Q: What is the target?

A: It is a bacterial protein containing a small cysteine-rich domain, and the sequence here may be only one domain of it.

Q: The target sequence is: MNYKFNQNKNCEFFPCHKMENTENFNCLFCYCPLYMLGNECGGKYKYTAGGIKDCSDCILPHIKDVGYDHIQKKMMEVIEIVRNEHLKEIGEEDKIISLK
The starting binder, an antibody Fv, is: VH: EVKLVESGGGLVQPGGSLTLSCATSGFTLSDHWMYWVRQTPEKRLEWVAYITNDEKYKYYSDAVKGRFTISRDNAKNTLFLQMSRLKSEDTAVYYCARDLDDDEEYWGQGTSVTVSS VL: DVVMTQTPLSLPVSLGDQASISCRSSQSAYHPHFVAYLHWYLQKPGQSPKLLIYKVDYRASGVPDRFSGSGSGTDFTLKISRVEAEDLGVYFCSQEMGKRRITFGGGTKLEIK

Predicted starting complex, target first:
């Protein structure tokens, strides 16, 4: 399933996270789409002194299959956040559905 | 307690070969990325080589690529650096290191390699 | 290639003073995929280097809070708020551009008067 897995072995940073078996390292979510969820992403994070969310030790989105499935489930939360902000902007708050 | 102990250094003629060992204890070696760094007589630090925990990826500095080989035996808790076609500029103290994991990084005490006629 | 420049080369201080060491990289320490992988090490006399600060501003395990790191882009600073005798030695910065390119600065010797 080519669209679910990508491994860029020529990347200067590869492998950029420690994993038990590097053959399962998925580069597809190099920029994690759940970053904007803050503490609700379900991954491993900490904050720098300057308040930057640091995911450099998070392997979850990079785990073949398991990470993909986690991202897909949580992406609905990202989609609803963006949808609800747009609905507020255009004055259609009555269409907002709970994100839970 | 995490311990890294390098050995196998010594005096070698130019063009010679030498194999360094790094005995590890106090942690599960197969969970960790490992590397070699050297400190020249001028006290400069130079990265040498890197190996992944599963041994599938090995990387070398341009200065040693093609001449040095990093390897590990996870069952024996040992990291190796095989050095060949040694040059005078390879003279240094060689450290093995356990790559940064969370908030910890460990270096050994080093083993001295002198390449001289 | 990345060049790491440390200043000063030698820093004499009195006990209890604040000390500040600069590290400048010829290339940005940030990658768009990660926080900056800029680290600080102390090599005390007769010892191997030991990690003090990793990824710009995190203190390594067991490092006292008088050590702090800061900076962004190409310019980074290590500060010691109150120098103690045990802080004597040579300080090195390093930058990782992935696990294939690790570069160290030339060192700063902290000397206590």
């Amino acid at each position: 399933m080519n669209y679910k897995f990508n491994q860029n072995k020529n990347c200067e940073f590869f492998p950029c996270h420690k994993m038990e078996n590097t053959e399962n390292f998925n580069c597809l979510f190099c920029y994690c789409p759940l970053y904007m969820l803050g503490n609700e992403c379900g991954g491993k994070y900490k904050y720098t002194a300057g308040g930057i969310k640091d995911c450099s030790d998070c392997i979850l989105p990079h785990i073949k299959d398991v990470g993909y499935d986690h991202i897909q489930k949580k992406m609905m939360e990202v989609i609803e956040i963006v949808r609800n902000e747009h609905l507020k902007e255009i004055g259609e708050e009555d269409k907002i559905i709970s994100l839970k | 307690e995490v311990k890294l102990v390098e050995s196998g250094g010594g005096l070698v003629q130019p063009g010679g070969s030498l194999t360094l060992s790094c005995a590890t204890s106090g942690f599960t070696l197969s969970d960790h990325w490992m590397y070699w760094v050297r400190q020249t007589p001028e006290k400069r630090l130079e990265w040498v080589a890197y190996i992944t925990n599963d041994e599938k990826y090995k990387y070398y500095s341009d200065a040693v690529k093609g001449r040095f080989t990093i390897s590990r035996d996870n069952a024996k808790n040992t990291l190796f650096l095989q050095m060949s076609r040694l040059k005078s500029e390879d003279t240094a103290v060689y450290y093995c290191a356990r790559d940064l994991d969370d908030d910890e990084e460990y270096w050994g005490q080093g083993t001295s390699v002198t390449v001289s006629s | 290639d990345v060049v790491m420049t440390q200043t000063p080369l030698s820093l004499p201080v009195s006990l209890g003073d604040q000390a500040s060491i600069s590290c400048r990289s010829s290339q940005s320490a940030y990658h768009p995929h990660f926080v900056a992988y800029l680290h600080w090490y102390l090599q005390k006399p007769g010892q191997s280097p030991k990690l003090l600060i990793y990824k710009v501003d995190y203190r390594a395990s067991g490092v006292p809070d008088r050590f702090s790191g800061s900076g962004s882009g190409t310019d980074f600073t290590l500060k010691i708020s109150r120098v103690e005798a045990e802080d004597l030695g040579v300080y090195f910065c390093s930058q990782e551009m992935g696990k294939r390119r690790i570069t160290f600065g030339g060192g700063t010797k902290l000397e206590i008067k």
Where does it sit?

A: On a site made mostly of loops. The heavy chain lies chiefly along Phe14 to Glu23, while the light chain meets Phe13, Tyr31 and a polar patch of Lys46, Asp54, Ser56 and Asp57. Antibody residues carry H: or L:, target residues have no prefix, and each chain is numbered sequentially. All structures and binding outcomes here are computed, and none has been measured.

Q: Take H:T52P + L:F34Y. H:Thr52 in CDR-H2 rests against Pro15, and L:Phe34 in CDR-L1 has no stable contact. Does this mutant at least equal the starting design?

A: Yes, it is predicted to match it. L:Tyr34 lies against Tyr31 and Tyr35 and hydrogen-bonds to the Cys32 backbone. However, H:Pro52 leaves Pro15, and its neighbours lose backbone hydrogen bonds at Met19, Glu20 and Thr22. Gains and losses may cancel, and the starting design remains the current lead.

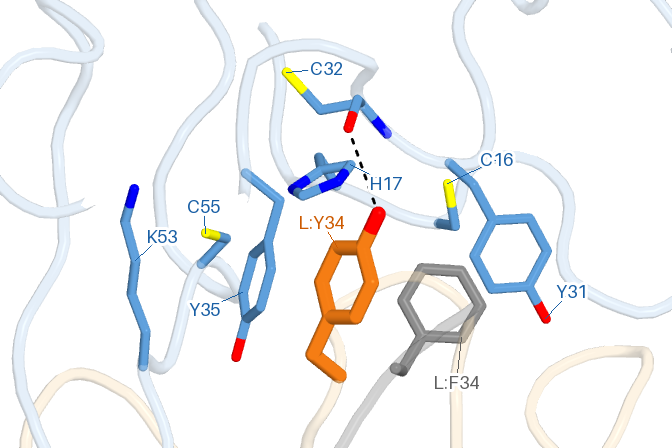
L:F34Y near Tyr31, Cys32 and Tyr35, with the old side chain gray, the new one orange and target residues blue. In every panel, a dashed line is a polar contact in that particular model; only those that persist from model to model count as bonds in the text.

Q: In L:P32W + L:F34I + L:K55L, L:Pro32 starts against Tyr31 and L:Phe34 is free. L:Lys55 in CDR-L2 hydrogen-bonds to Ser56 and forms a salt bridge with Asp57. What happens to the strength of the complex?

A: It is predicted to weaken greatly. No reliable pose emerges, so new contacts cannot be described. Leucine cannot make lysine's polar bonds and tryptophan may crowd the loop, but either explanation is a guess.

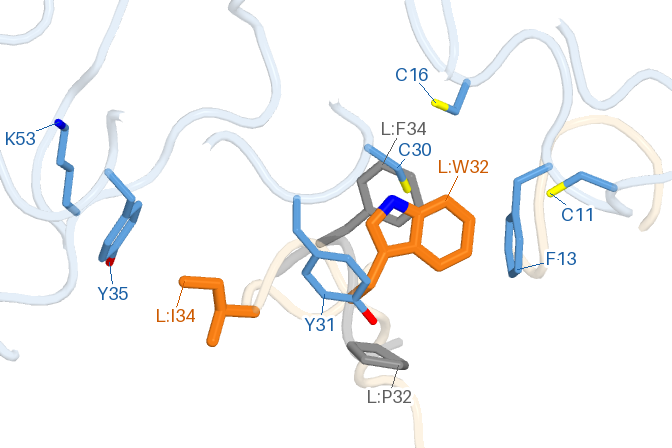
L:P32W and L:F34I near Phe13, Cys30 and Tyr31.

Q: Consider H:D31S + L:Y37F + L:D57E. H:Asp31 in CDR-H1 has no lasting contact, L:Tyr37 grazes Ser56, and L:Asp57 only brushes Thr48 and Ala49. Is it worth synthesizing for tighter binding?

A: Likely so, as predicted binding improves. L:Glu57 lies against Thr48 and hydrogen-bonds to the Ala49 backbone, plausibly because its extra methylene gives it the reach. L:Phe37 and L:Val35 settle against Ser56, and H:Asp102 is no longer close to the like-charged Asp57. H:Ser31 stays free. The credit cannot be divided, and all three substitutions enter the current lead.

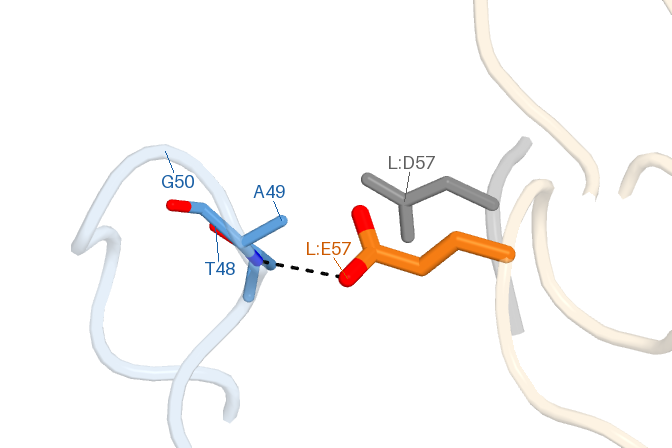
L:D57E beside Thr48, Ala49 and Gly50.

Q: H:Y59G + L:Y54D removes two tyrosines. H:Tyr59 hydrogen-bonds to the Phe14 backbone, and L:Tyr54, in the framework, to Lys46. Does the mutant keep up with the current lead?

A: Yes, it is modelled as about equal. Neither replacement holds the target, but salt bridges form between H:Asp101 and Lys18 and between L:Lys55 and Asp54, which may compensate. With no net gain, it is not carried forward.

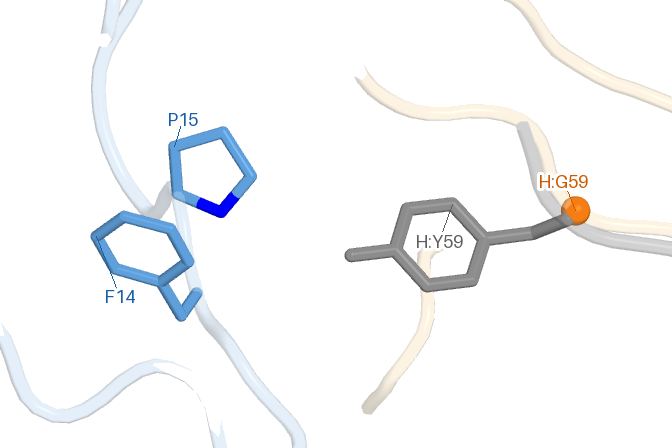
H:Y59G near Phe14 and Pro15.

Q: H:Tyr57 covers Phe14, Pro15 and Thr22, while L:Met97 in CDR-L3 skims Phe13. What does H:Y57S + L:M97E do to the complex?

A: Nothing notable to its predicted strength. The small serine keeps only faint contact with Phe14 and Pro15, L:Glu97 still skims Phe13, and L:His31 gains a hydrogen bond to Tyr31. The tyrosine ring seems to matter less than its contacts suggest. The current lead stays.

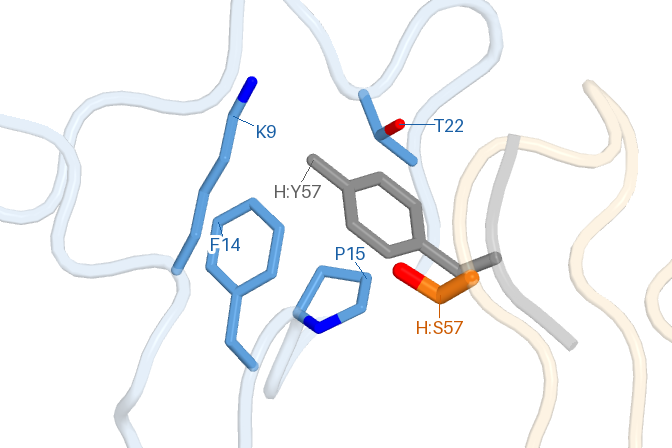
H:Y57S near Phe14, Pro15 and Thr22.

Q: L:Val35 sits against Asp54 and Ser56, and L:Glu57 holds Thr48 and the Ala49 backbone. Would L:V35K + L:E57I be worth making?

A: No, it is expected to bind worse and is set aside. L:Lys35 finds no stable partner, despite the acidic residues in this patch. L:Ile57 still touches Thr48, but its hydrocarbon side chain cannot hydrogen-bond to Ala49. H:Asp102 also returns close to Asp57. Any of these could contribute.

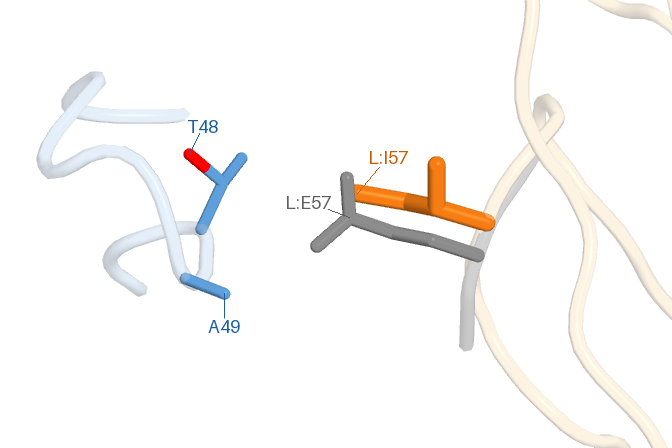
L:E57I beside Thr48 and Ala49.

Q: In H:Y57F + H:L100S, H:Tyr57 starts against Phe14, Pro15 and Thr22, and H:Leu100 in CDR-H3 bonds to Lys18 through its backbone. Is this at least as good as the current lead?

A: Yes, the prediction puts it about level, so the lead is unchanged. H:Phe57 contacts Lys9, Phe14 and Thr22 without needing a hydroxyl. H:Ser100 keeps the bond to Lys18, presumably because a backbone bond asks little of the side chain.

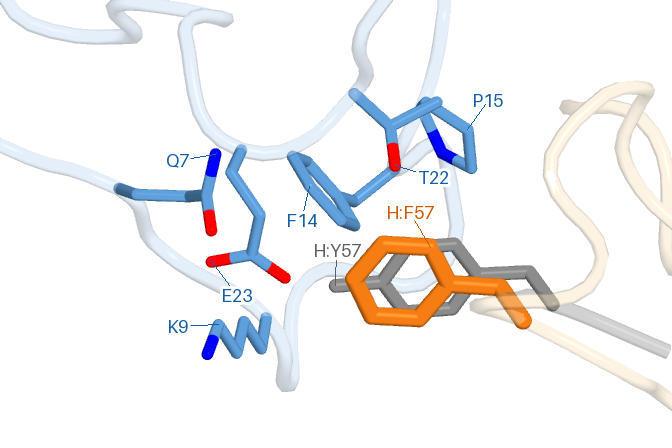
H:Y57F among Lys9, Phe14, Pro15 and Thr22.

Q: H:Y57S + L:E57V replaces that same tyrosine, along with the glutamate that holds Thr48 and Ala49. How does the complex respond?

A: It is predicted to weaken, and the mutant is dropped. H:Ser57 has no stable contact, and L:Val57 keeps Thr48 but loses the Ala49 hydrogen bond. Since H:Y57S is tolerated alongside L:M97E, the loss of the glutamate is the likelier cause.

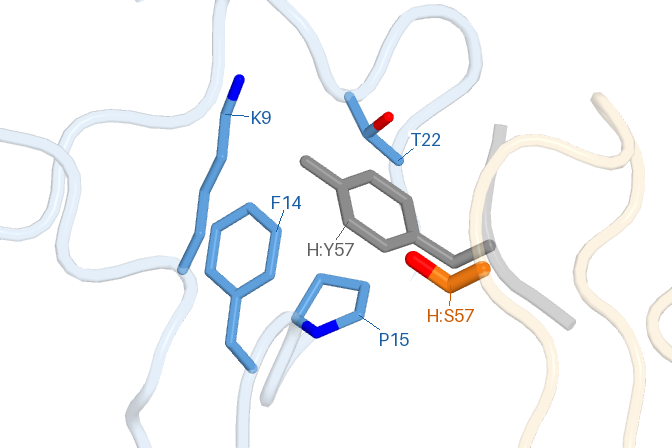
H:Y57S with Lys9, Phe14, Pro15 and Thr22.

Q: Next is H:Y57M + L:H31W + L:Y58E. H:Tyr57 covers Phe14, Pro15 and Thr22, L:His31 leans on Phe13, and L:Tyr58 lies along Lys46 and hydrogen-bonds to Asp54. Is it a candidate for synthesis?

A: No, computed binding is worse, so the current lead stands. H:Met57 retains only Phe14, L:Trp31 leaves Phe13 and just grazes Tyr31, and L:Glu58 turns to Thr48 and Ala49. CDR-H2 also loses its bonds to the backbone of Met19, Glu20 and Thr22. New contacts, including a salt bridge from H:Asp102 to Lys46, apparently do not make up for this.

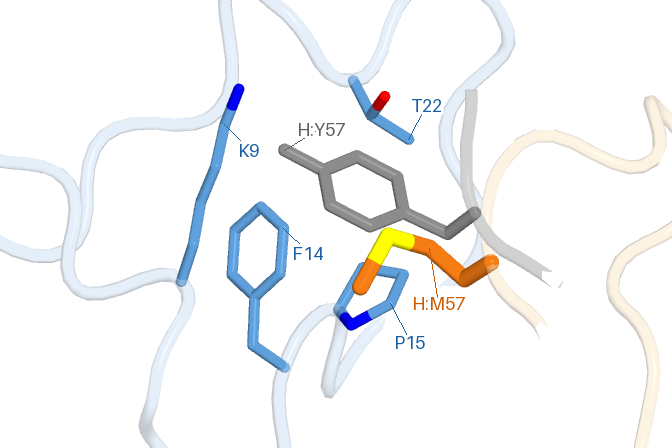
H:Y57M near Phe14, Pro15 and Thr22.

Q: L:E57S + L:G98V + L:R100M changes the glutamate at Thr48 and Ala49, plus two CDR-L3 residues. Both lightly touch Glu12 and Phe13, and L:Arg100 also brushes Pro15 and Cys16. Does it reach the level of the current lead?

A: No, it is predicted to fall short and is not kept. L:Val98 fits against Glu12 and Phe13, but L:Met100 loses contact and L:Ser57 hardly reaches Ala49. Serine is polar but probably too short to stand in for glutamate, though the other substitutions may share the blame.

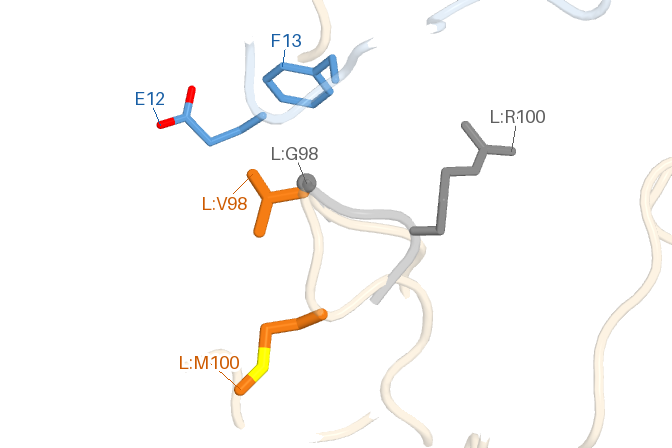
L:R100M and L:G98V near Glu12 and Phe13, with the old binder laid onto the new pose.

Q: In the current lead, L:Pro32 touches Phe13, L:Phe34 touches Tyr31, and L:Tyr58 engages Lys46 and Asp54. What does L:P32R + L:F34H + L:Y58S do to binding?

A: Little, according to the prediction, and the lead stays. L:Arg32 keeps the Phe13 contact, L:His34 only skims Ile52, and L:Ser58 lets go of the target. L:His33 shifts from His17 to Cys30 and Tyr31, so CDR-L1 may absorb the changes by rearranging.

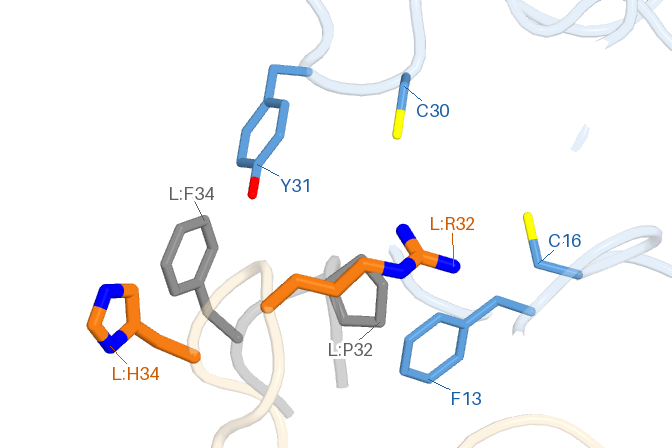
L:P32R and L:F34H near Phe13, Cys30 and Tyr31.

Q: H:Asn53 hydrogen-bonds to the backbone of Met19 and Glu20. L:Lys99 lies against Glu12, with a hydrogen bond between their backbones. Is H:N53A + L:K99R worth synthesizing?

A: Probably yes: binding is predicted to tighten, and both substitutions join the current lead. L:Arg99 keeps lysine's contacts. H:Ala53 gives up its hydrogen bonds, but H:Trp33 now bonds to the Met19 backbone and H:Ser31 to Glu20. The smaller residue may let CDR-H1 move in, although neither substitution is tested alone.

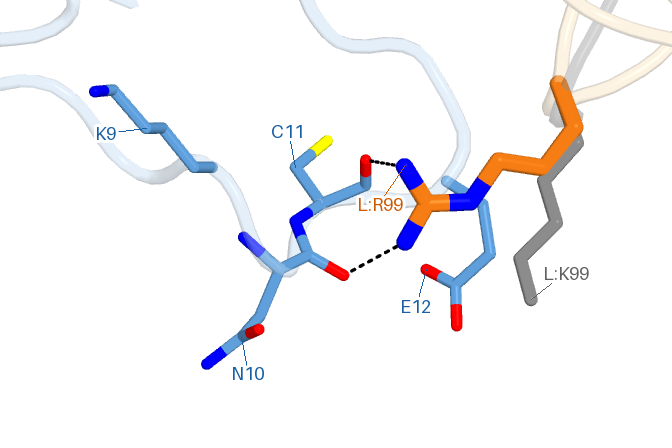
L:K99R beside Asn10, Cys11 and Glu12.

Q: For H:L100I + L:V56A + L:M97G, H:Leu100 bonds to Lys18 by its backbone, L:Val56 has no stable contact, and L:Met97 skims Phe13. Does the mutant hold its own against the current lead?

A: Yes, it is computed to match it, without replacing it. Contacts at all three positions are unchanged, which suggests that these side chains contribute little.

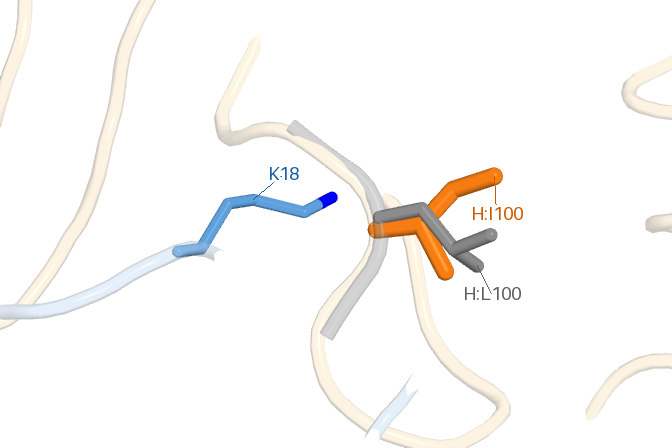
H:L100I beside Lys18.

Q: H:Asp54 nestles against Glu20, Asn21 and Thr22, hydrogen-bonding to Thr22's side chain and backbone. L:Tyr58 engages Lys46 and Asp54, and L:Arg99 holds Glu12. What does H:D54G + L:Y58F + L:R99W do to the complex?

A: It weakens it sharply in the prediction, and the mutant is discarded. H:Gly54 loses contact, L:Phe58 keeps only Lys46, and L:Trp99 abandons Glu12 for Pro15 and Lys18. The bond from H:Trp33 to Met19 also goes. Because serine is tolerated at L:58 in an earlier mutant, suspicion falls mainly on the lost aspartate and the bulky tryptophan.

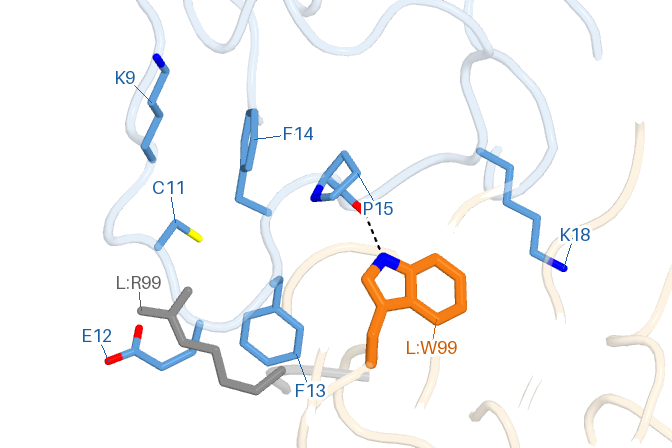
L:R99W near Glu12, Pro15 and Lys18.

Q: H:Tyr57 now rests on Phe14 and Thr22, H:Asp99 forms a salt bridge with Lys18, and L:Phe37 touches Ser56. Would H:Y57F + H:D99Y + L:F37G repay synthesis?

A: No, its modelled binding is worse, so it is not adopted. H:Phe57 preserves its contacts, whereas H:Tyr99 and L:Gly37 make none that last. H:Asp101 takes over the bridge to Lys18, but H:Leu100 loses its backbone bond there. Disturbing the hold on Lys18, removing the ring beside Ser56, or both, probably explains the drop.

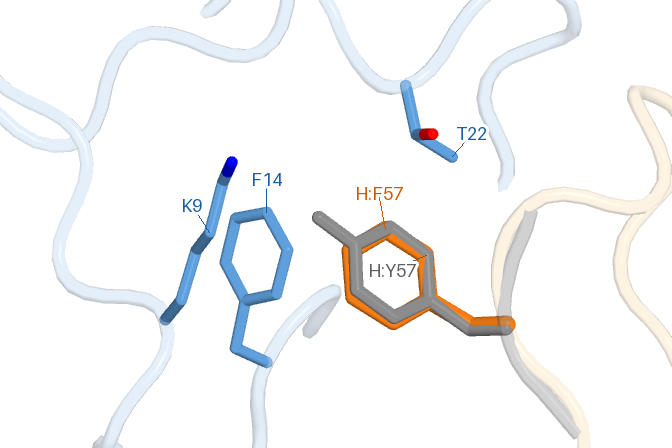
H:Y57F near Lys9, Phe14 and Thr22.

Q: L:Ala36 has no stable contact, and L:Met97 only brushes Phe13. Is L:A36D + L:M97G at least as good as the current lead?

A: Yes, the two are predicted to be about even, and the lead stays. L:Asp36 finds no partner and L:Gly97 still brushes Phe13, so both positions appear peripheral.

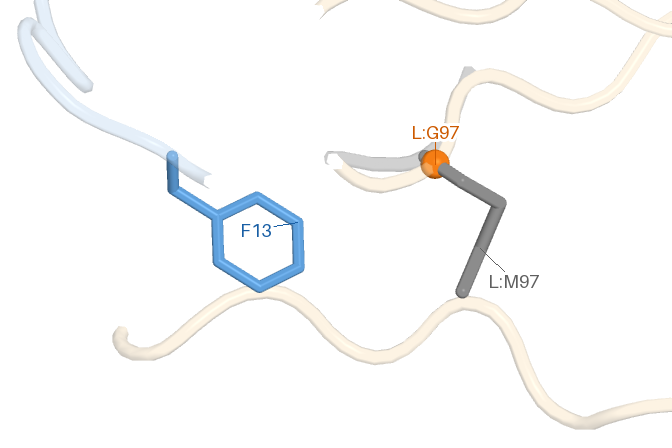
L:M97G beside Phe13.

Q: Which design is best overall?

A: The one carrying H:D31S + H:N53A + L:Y37F + L:D57E + L:K99R. It is predicted to bind far better than the starting design, with moderate confidence in the modelled interface.
Its sequence is: VH: EVKLVESGGGLVQPGGSLTLSCATSGFTLSSHWMYWVRQTPEKRLEWVAYITADEKYKYYSDAVKGRFTISRDNAKNTLFLQMSRLKSEDTAVYYCARDLDDDEEYWGQGTSVTVSS VL: DVVMTQTPLSLPVSLGDQASISCRSSQSAYHPHFVAFLHWYLQKPGQSPKLLIYKVEYRASGVPDRFSGSGSGTDFTLKISRVEAEDLGVYFCSQEMGRRRITFGGGTKLEIK

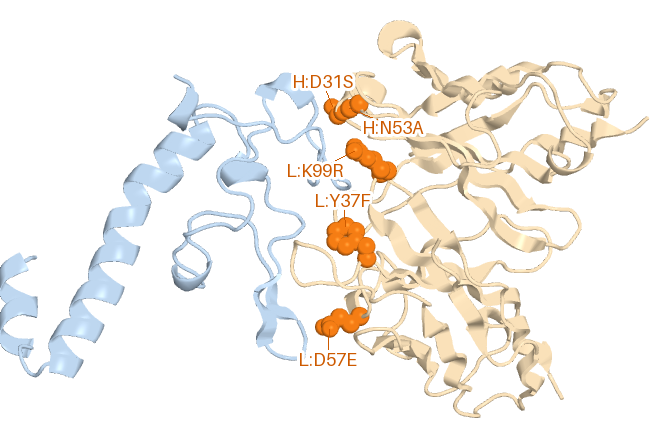
The whole final complex, with the target pale blue, the binder pale orange and the side chains that differ from the start shown as orange spheres.

Q: What does this target want from a binder?

A: The predictions favor polar side chains that reach its exposed backbone, though every inference comes from combined substitutions. The most consistent case is glutamate at L:57, long enough to meet Thr48 and bond to Ala49. On the heavy side, they favor H:Asp54 at Thr22, H:Asp99 opposite Lys18, and small residues at H:31 and H:53 that leave H:Trp33 by Met19. On the light side, they favor L:Phe37 against Ser56, L:Lys55 paired with Asp57, and L:Arg99 along Glu12.

H:57, H:100 and L:97 appear tolerant of varied side chains. The changes to avoid are those found in mutants with weaker predicted binding: short or hydrophobic replacements for L:Glu57, removal of the charges at H:54, H:99 or L:55, and tryptophan at L:31, L:32 or L:99.